Side-chain changes in a minibinder against Ruminococcus thiamine phosphate synthase

The target is thiamine phosphate synthase from Ruminococcus, or possibly one domain of it: MKRICVTNRLLCQEDFLSRVQKIAAAGADAILLREKDLSETQYAILAKQVQEICLLYNVSLLLNSFWQTAATMHLPVQLPMPQFQKLSSADRQEIPAVGVSVHSIAEAHYAQAHHADWLIAGHIFPTACKPDLPPRGIPFLQQICDAVSIPVYAIGGITAEQQECIQAAGASGCCVMSQWMTCANPQTELQKWRNFS

The starting design is a 90-residue minibinder: MSQEELEERLRELKALVEAGELSDEELYRAAMDLLRAVSNALSAVAMGRGGKAGGRERRRMARIMAFAERAIAYLQRLLRRLARRIARQR

Predicted complex (target, then binder):
Amino acid sequence: MKRICVTNRLLCQEDFLSRVQKIAAAGADAILLREKDLSETQYAILAKQVQEICLLYNVSLLLNSFWQTAATMHLPVQLPMPQFQKLSSADRQEIPAVGVSVHSIAEAHYAQAHHADWLIAGHIFPTACKPDLPPRGIPFLQQICDAVSIPVYAIGGITAEQQECIQAAGASGCCVMSQWMTCANPQTELQKWRNFS
Amino acid sequence: MSQEELEERLRELKALVEAGELSDEELYRAAMDLLRAVSNALSAVAMGRGGKAGGRERRRMARIMAFAERAIAYLQRLLRRLARRIARQR
Repeated sequence: MKRICVTNRLLCQEDFLSRVQKIAAAGADAILLREKDLSETQYAILAKQVQEICLLYNVSLLLNSFWQTAATMHLPVQLPMPQFQKLSSADRQEIPAVGVSVHSIAEAHYAQAHHADWLIAGHIFPTACKPDLPPRGIPFLQQICDAVSIPVYAIGGITAEQQECIQAAGASGCCVMSQWMTCANPQTELQKWRNFS
Repeated sequence: MSQEELEERLRELKALVEAGELSDEELYRAAMDLLRAVSNALSAVAMGRGGKAGGRERRRMARIMAFAERAIAYLQRLLRRLARRIARQR
């Protein structure tokens, strides 16, 4: 089961690139560079810096929302459903792989029918990032995993203790943001998360 | 970039290393550029492999991943060796 680090530099209490390096060295399977407040120009500069770290530690780098930057850098990108729906066939061909964020079974079917390469399904458990929205729970995650044949990654409020139920629901991995952006020691923290690659 | 193109670039780089005609710094830059391209290809495939995809597509992903993993290992060893040589020249 893959362990995906979702970034949020605004949560970091140290230099962001230093934090990214610690997470990569600790053995995260992928980093999803999610920095929503940046312009695309600022995002591209940061993405190149993060890419250099990922290259050193052989960690997969996934971009978020900025598909034109992903096309230019030849990297996979995670897209929200509205952005995926607006992506032309020509633009899609410029991107090596596309994941889609889904919040319903209907969205999961749509994304697979339109050739998404994976899904991120959430929010599964309560999270500070979206305190006003009720979590969807494991039954929702299982329904998504049963509905599609492409990989599904779970996001939202996931702790290391929940790995077994996430895997039992059929997920291929999980995404974690605040725990890994804020923890004292990423190496110790990621060791709580088993990697079944 | 296709796996076939990456394989050709790797063969060309190995030939340049053997020929000894490029400086360590030129080889380092070429190796880093290829490492980036191979790593990007691996990143694109790795996230899709864990699903219930059909056998033909799964075998394609596995071949790309196997190639990429071997290429990265070679390139990282080469880059480390070159970095040491460049540092001694300073």

All structures and effects on binding described here are computed predictions, and none has been measured.

The binder lays its second helix across the site. At one end, binder Leu35 and Arg36 rest on a target helix bearing Gln51 and Leu55. In the middle, binder Asn40, Ser43 and Ala44 meet target Ser60, the stretch from Met73 to Pro76, and Pro96. Further along, binder Met47 sits among target strand residues Ile4, Leu62, Trp118 and Tyr153. The binder's following loop reaches target Ser149, and its third helix passes target Asn58. Each design is made from the baseline, the best design so far, and compared with it. All changes are in the binder.

In this model, A44L appears to leave the binder worse at binding the target. Ala44, in the second helix, lies against target Pro96, and with leucine there the binder cannot be placed with confidence. The spot probably has room for only a small side chain, and the start remains the baseline.

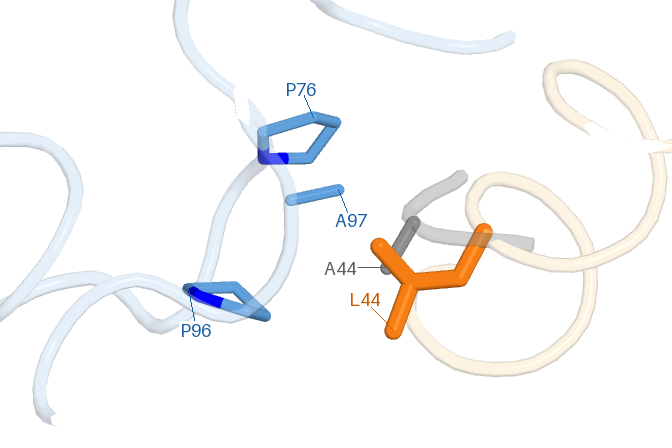
A44L beside target Pro76, Pro96 and Ala97, with the old side chain in gray, the new one in orange and target residues in blue. The close-ups each come from a single predicted structure, whose polar contacts are dashed; only those that persist from model to model count as bonds in the text.

R36A/A46F is predicted to strengthen binding. Ala36 gives up the arginine's salt bridge to target Glu52 and most of its contact with Gln51 and Leu55. Further along the helix, where Ala46 only grazed the target, Phe46 lies against target Lys2, Asp29 and Ser60, and the backbones of binder Phe46 and Arg49 hydrogen-bond to Lys2. The ring plausibly fills unused space, though neither change is tested alone. Both enter the baseline.

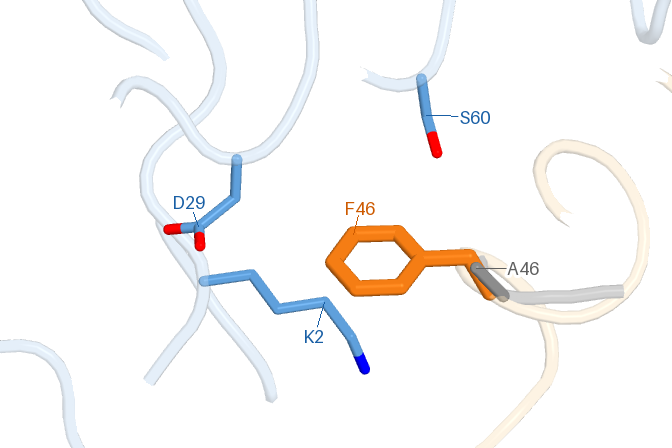
A46F with target Lys2, Asp29 and Ser60.

Predicted affinity for L35Y/N40I is severely compromised. In the baseline, Leu35 rests on target Leu55, while Asn40 hydrogen-bonds to target Gln51 and the backbone of Met73 and His74. The variant has no reliable placement. An isoleucine side chain cannot make those bonds, but the tyrosine may share the blame. Neither change is kept.

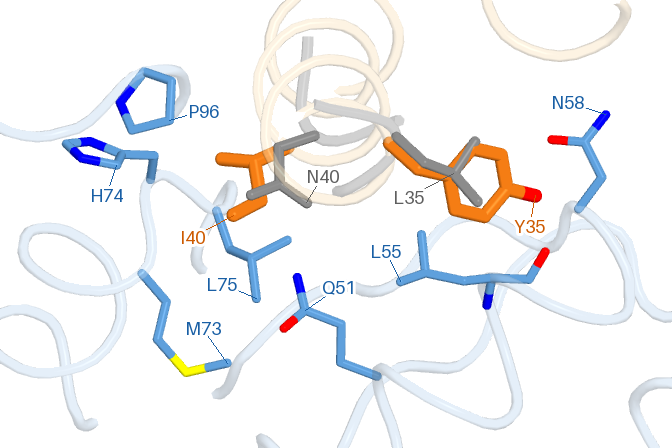
L35Y/N40I laid onto the baseline pose, with target Gln51, Leu55, Asn58, Met73, His74, Leu75 and Pro96.

L35Y/Q76M gives a large decrease in computed binding and is dropped. Tyr35 keeps the contact with target Leu55 and adds a hydrogen bond to its backbone. Position 76, in the third helix, only brushes the target as either glutamine or methionine. These contacts do not explain the loss.

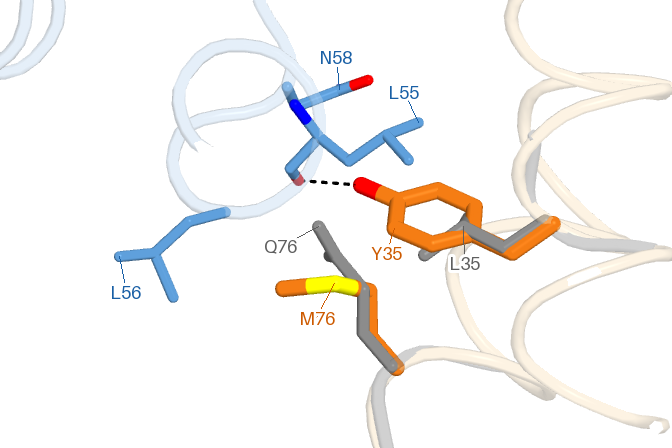
L35Y/Q76M with target Leu55, Leu56 and Asn58.

With G48F, the binder's modelled hold on the target is looser. Gly48, at the end of the second helix, scarcely reaches target Asp117, Trp118 and Pro151. Phenylalanine presses on Asp117, while binder Asn40 loses its hydrogen bond to target Gln51, Ser43 its bond to target Leu61, and Ala44 its contact with target Pro96. A nonpolar ring is a poor partner for a carboxylate and may nudge the helix out of place. The baseline stands.

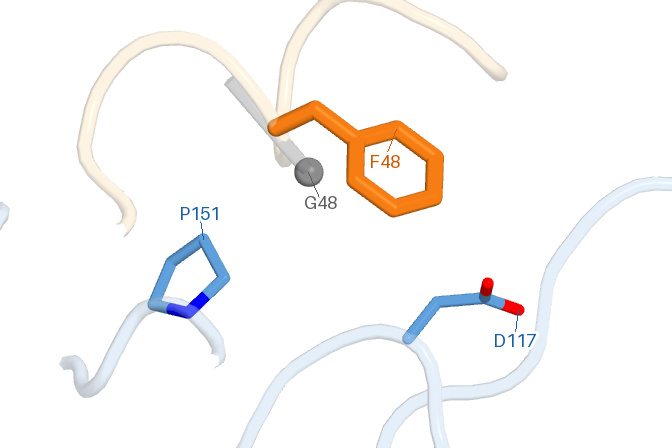
G48F with target Asp117 and Pro151.

For G48F/I72L, predicted target engagement is greatly reduced relative to the baseline. Phe48 again meets target Asp117, and Leu72, in the third helix, largely gives up the isoleucine's packing against target Asn58. Binder Arg49 loses its backbone hydrogen bond to target Lys2, and their positive charges now lie close together. The fall is larger than for G48F alone, so I72L seems to add a cost here. The pair is discarded.

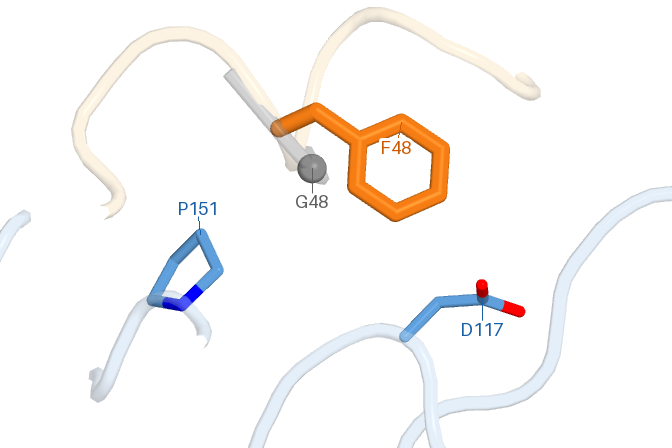
G48F in the G48F/I72L design, with target Asp117 and Pro151.

S43L/R49L appears in the model to make a poorer binder. Ser43 fits against target Ser60 and Pro76 and hydrogen-bonds to the Leu61 backbone; leucine loses that bond and lies on Pro76 and Pro96. In the binder's loop, Leu49 makes no lasting contact to replace the bond to target Lys2. The binder shifts, gaining contacts with target Glu52 and Leu56 while its Asn40 loses much of its network. Extra bulk at 43 could cause that shift. Neither change is carried forward.

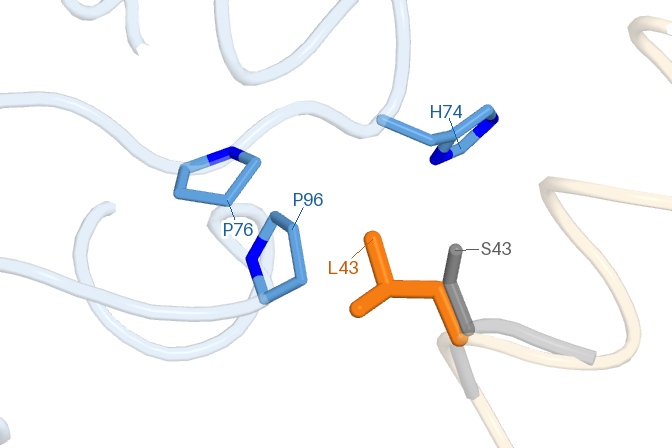
S43L with target His74, Pro76 and Pro96, the old binder laid onto the new pose.

F46M is expected to weaken binding. Methionine still touches target Lys2 but no longer covers Asp29 or Ser60. The binder's backbone bonds to Lys2 disappear, as do its contacts from Ser43 to target Leu61 and from Ala44 to target Pro96. This single change suggests that a broad, rigid ring seats the region better than a flexible chain, and Phe46 stays.

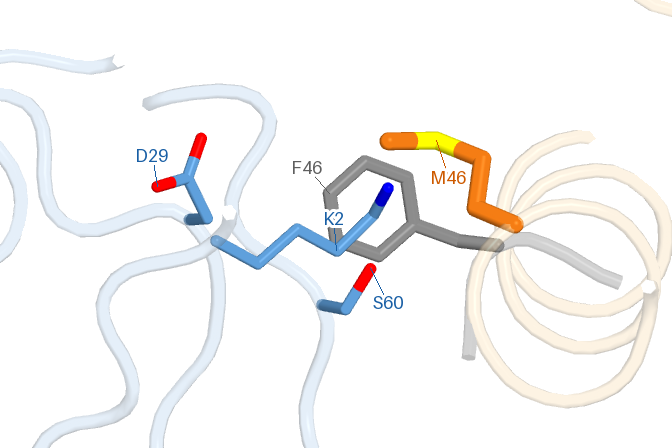
F46M with target Lys2, Asp29 and Ser60.

Predicted affinity for L42R is improved. Leu42, in the second helix, only skims target Asn58, whereas arginine hydrogen-bonds to Ser60 on a target strand. A long polar side chain seems to suit this polar patch, even though binder Ala44 loses its packing on target Pro96. Arg42 joins the baseline.

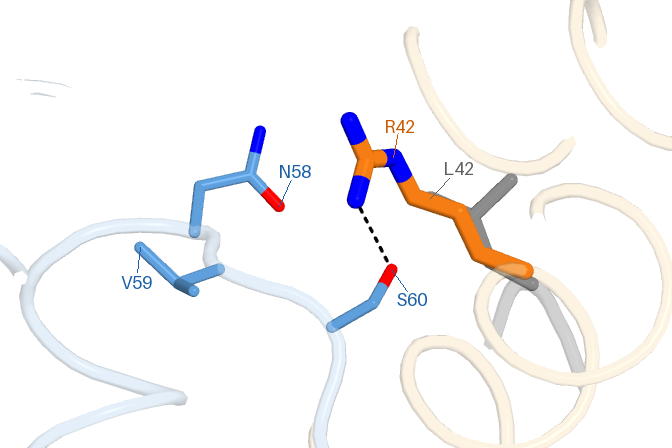
L42R with target Asn58, Val59 and Ser60.

L35A brings no real increase or decrease in computed binding. Alanine still rests on target Leu55, and binder Ala44 regains target Pro96. The leucine's bulk looks dispensable, but the baseline is unchanged.

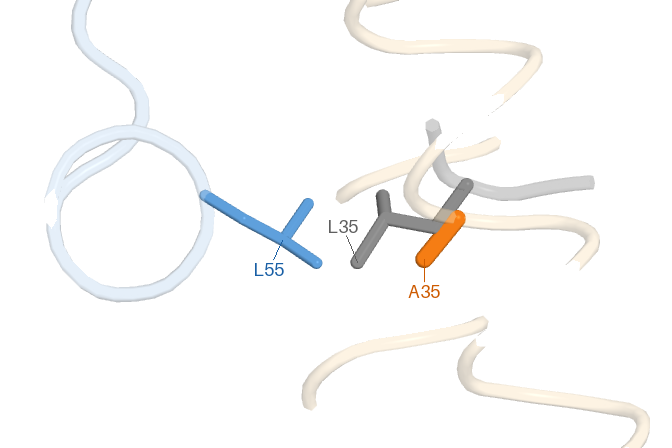
L35A with target Leu55.

With A36F/M47H, the modelled hold is far looser. Phe36 gains packing on target Gln51, but His47 finds no stable contact where methionine nestled among target Ile4, Leu62, Trp118 and Tyr153. Binder Phe46 also leaves target Asp29, and Arg49 loses its bond to target Lys2. A polar ring is probably ill suited to this hydrophobic pocket, though the two changes are not separated. Both are dropped.

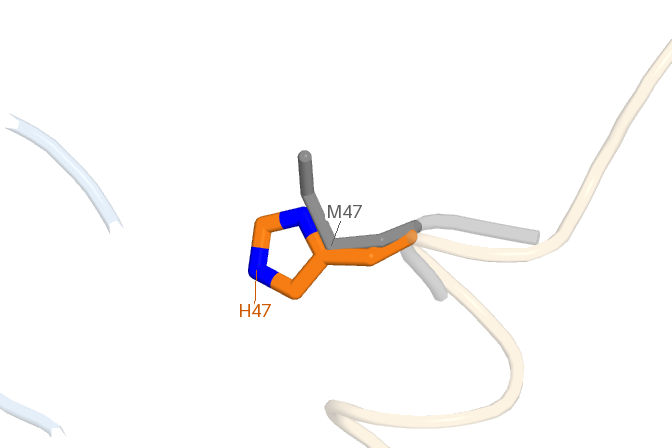
M47H, the old binder laid onto the new pose, with no target residue near enough to draw.

For R42L/F46V, predicted engagement falls far below the baseline, which stands. Returning to Leu42 removes the hydrogen bond to target Ser60, and the short Val46 hardly reaches target Lys2. Binder Asn40 and Ser43 lose packing too, and new contacts with the target helix around Leu55 do not compensate. This agrees with the single changes that favor Arg42 and Phe46.

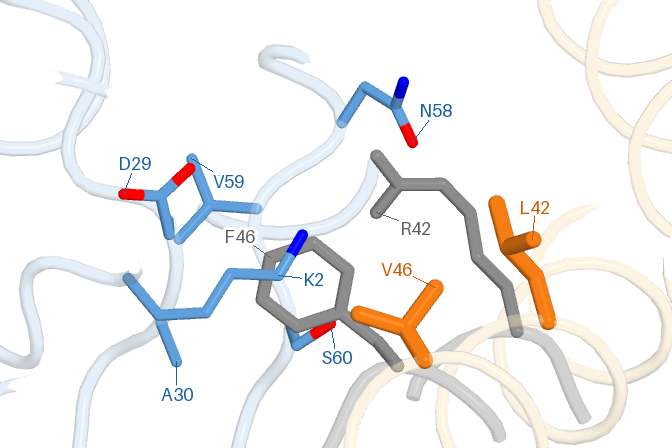
R42L/F46V with target Lys2, Asp29, Ala30, Asn58, Val59 and Ser60.

In this model, L35H appears to leave the binder better at binding the target. Histidine lies on target Leu55 as leucine did. Binder Ala44 recovers target Pro96, while Ile72 comes away from target Asn58. The contacts give no clear reason for the gain, since L35A also restores the Pro96 contact without benefit. His35 enters the baseline.

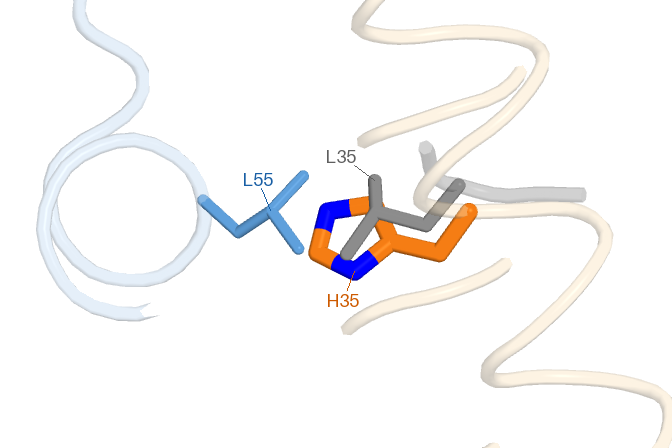
L35H with target Leu55.

A53S is predicted to leave binding about as it is. Ala53, in the binder's loop, shares a backbone-to-backbone hydrogen bond with target Ser149, which serine only brushes. That bond seems to matter little, and the baseline keeps alanine.

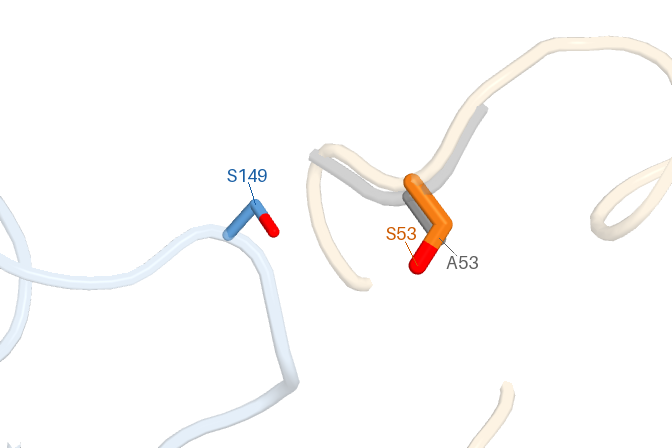
A53S with target Ser149.

Computed affinity for R42I/A53E is badly compromised. Ile42 cannot make the arginine's hydrogen bond to target Ser60, and Glu53 trades the backbone bond to target Ser149 for faint contact with Ser149 and Ile150. Since A53S loses that bond harmlessly, the likelier causes are the missing arginine, the added negative charge, or both. Neither change is kept.

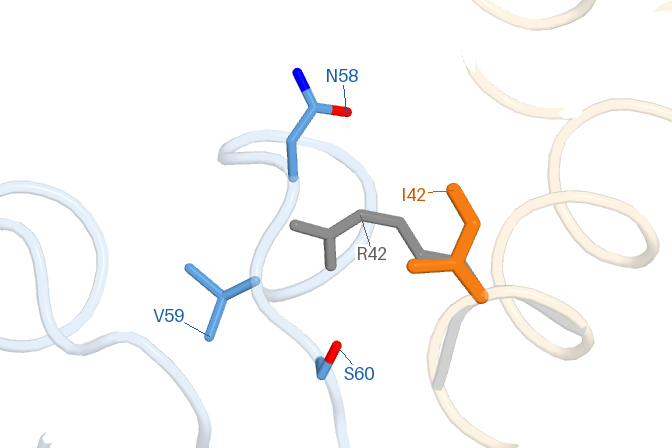
R42I with target Asn58, Val59 and Ser60.

M47G/R49P produces a large decrease in predicted binding and is set aside. Glycine vacates the methionine's pocket, although binder Phe46 picks up contact with target Ile4 and Tyr153. Pro49 loses the backbone bond to target Lys2, and binder Lys52 swaps its bonds to target Cys145 and Ser149 for one to Asp146. Lost hydrophobic packing and a loop constrained by proline may both contribute.

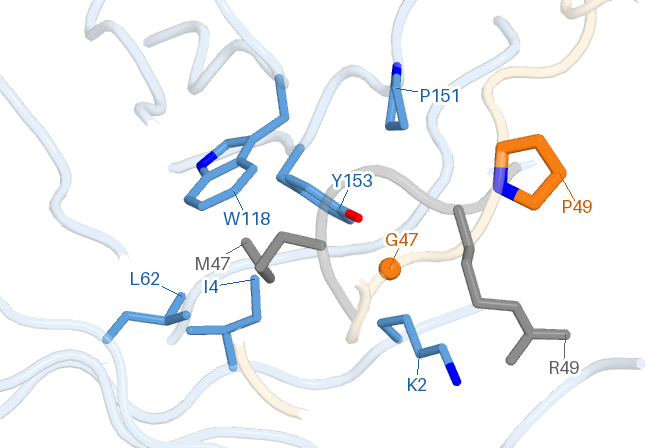
M47G/R49P with target Lys2, Ile4, Leu62, Trp118, Pro151 and Tyr153.

With A36I/G48R, the modelled hold is tighter. Ile36 rests on target Leu55, as Ala36 does in the baseline. Where glycine made little contact, Arg48 lies along target Ala97, Asp117 and Trp118 and forms a salt bridge with Asp117. Binder Lys52 adds a bond to the target Asp146 backbone, and Ala44 loses target Pro96. The contrast with G48F suggests that matching the aspartate's charge helps, though Ile36 may contribute. Both changes are kept.

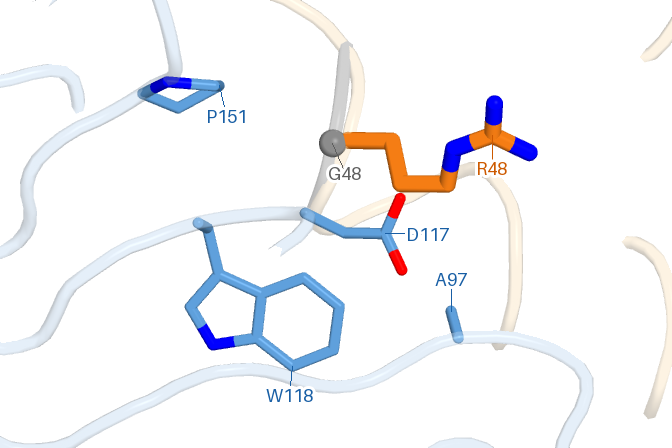
G48R with target Ala97, Asp117, Trp118 and Pro151.

The best design overall carries L35H/R36I/L42R/A46F/G48R relative to the start. It is predicted to bind far better, with a confidently modelled interface: MSQEELEERLRELKALVEAGELSDEELYRAAMDLHIAVSNARSAVFMRRGGKAGGRERRRMARIMAFAERAIAYLQRLLRRLARRIARQR

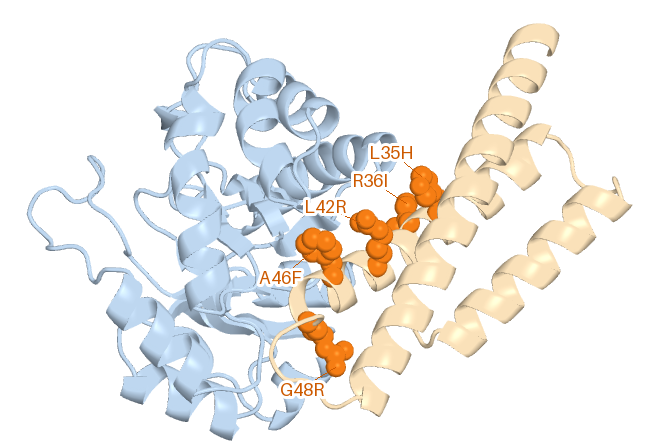
The whole final complex, with the target in pale blue, the binder in pale orange and side chains that differ from the start as orange spheres.

The predictions favor an interface carried by the binder's second helix. Its nonpolar anchors are Met47, in the pocket formed by target Ile4, Leu62, Trp118 and Tyr153, and an aromatic Phe46 over target Lys2 and Asp29. Around them, the best design matches polar groups: Asn40 to target Gln51 and the Met73 backbone, Arg42 to target Ser60, Ser43 to the target Leu61 backbone, and Arg48 to target Asp117. In the loop, Arg49 and Lys52 add hydrogen bonds to target Lys2 and the backbone around Ser149. Histidine is the best residue tried at 35, and alanine is favored over leucine at 44.

The predictions argue against leucine-sized bulk at 44, phenylalanine at 48, aliphatic residues at 42 and removal of the ring at 46. Designs with tyrosine at 35, nonpolar replacements at 40, 43 or 49, or no methionine at 47 also fare poorly in the model, though that evidence comes only from paired changes.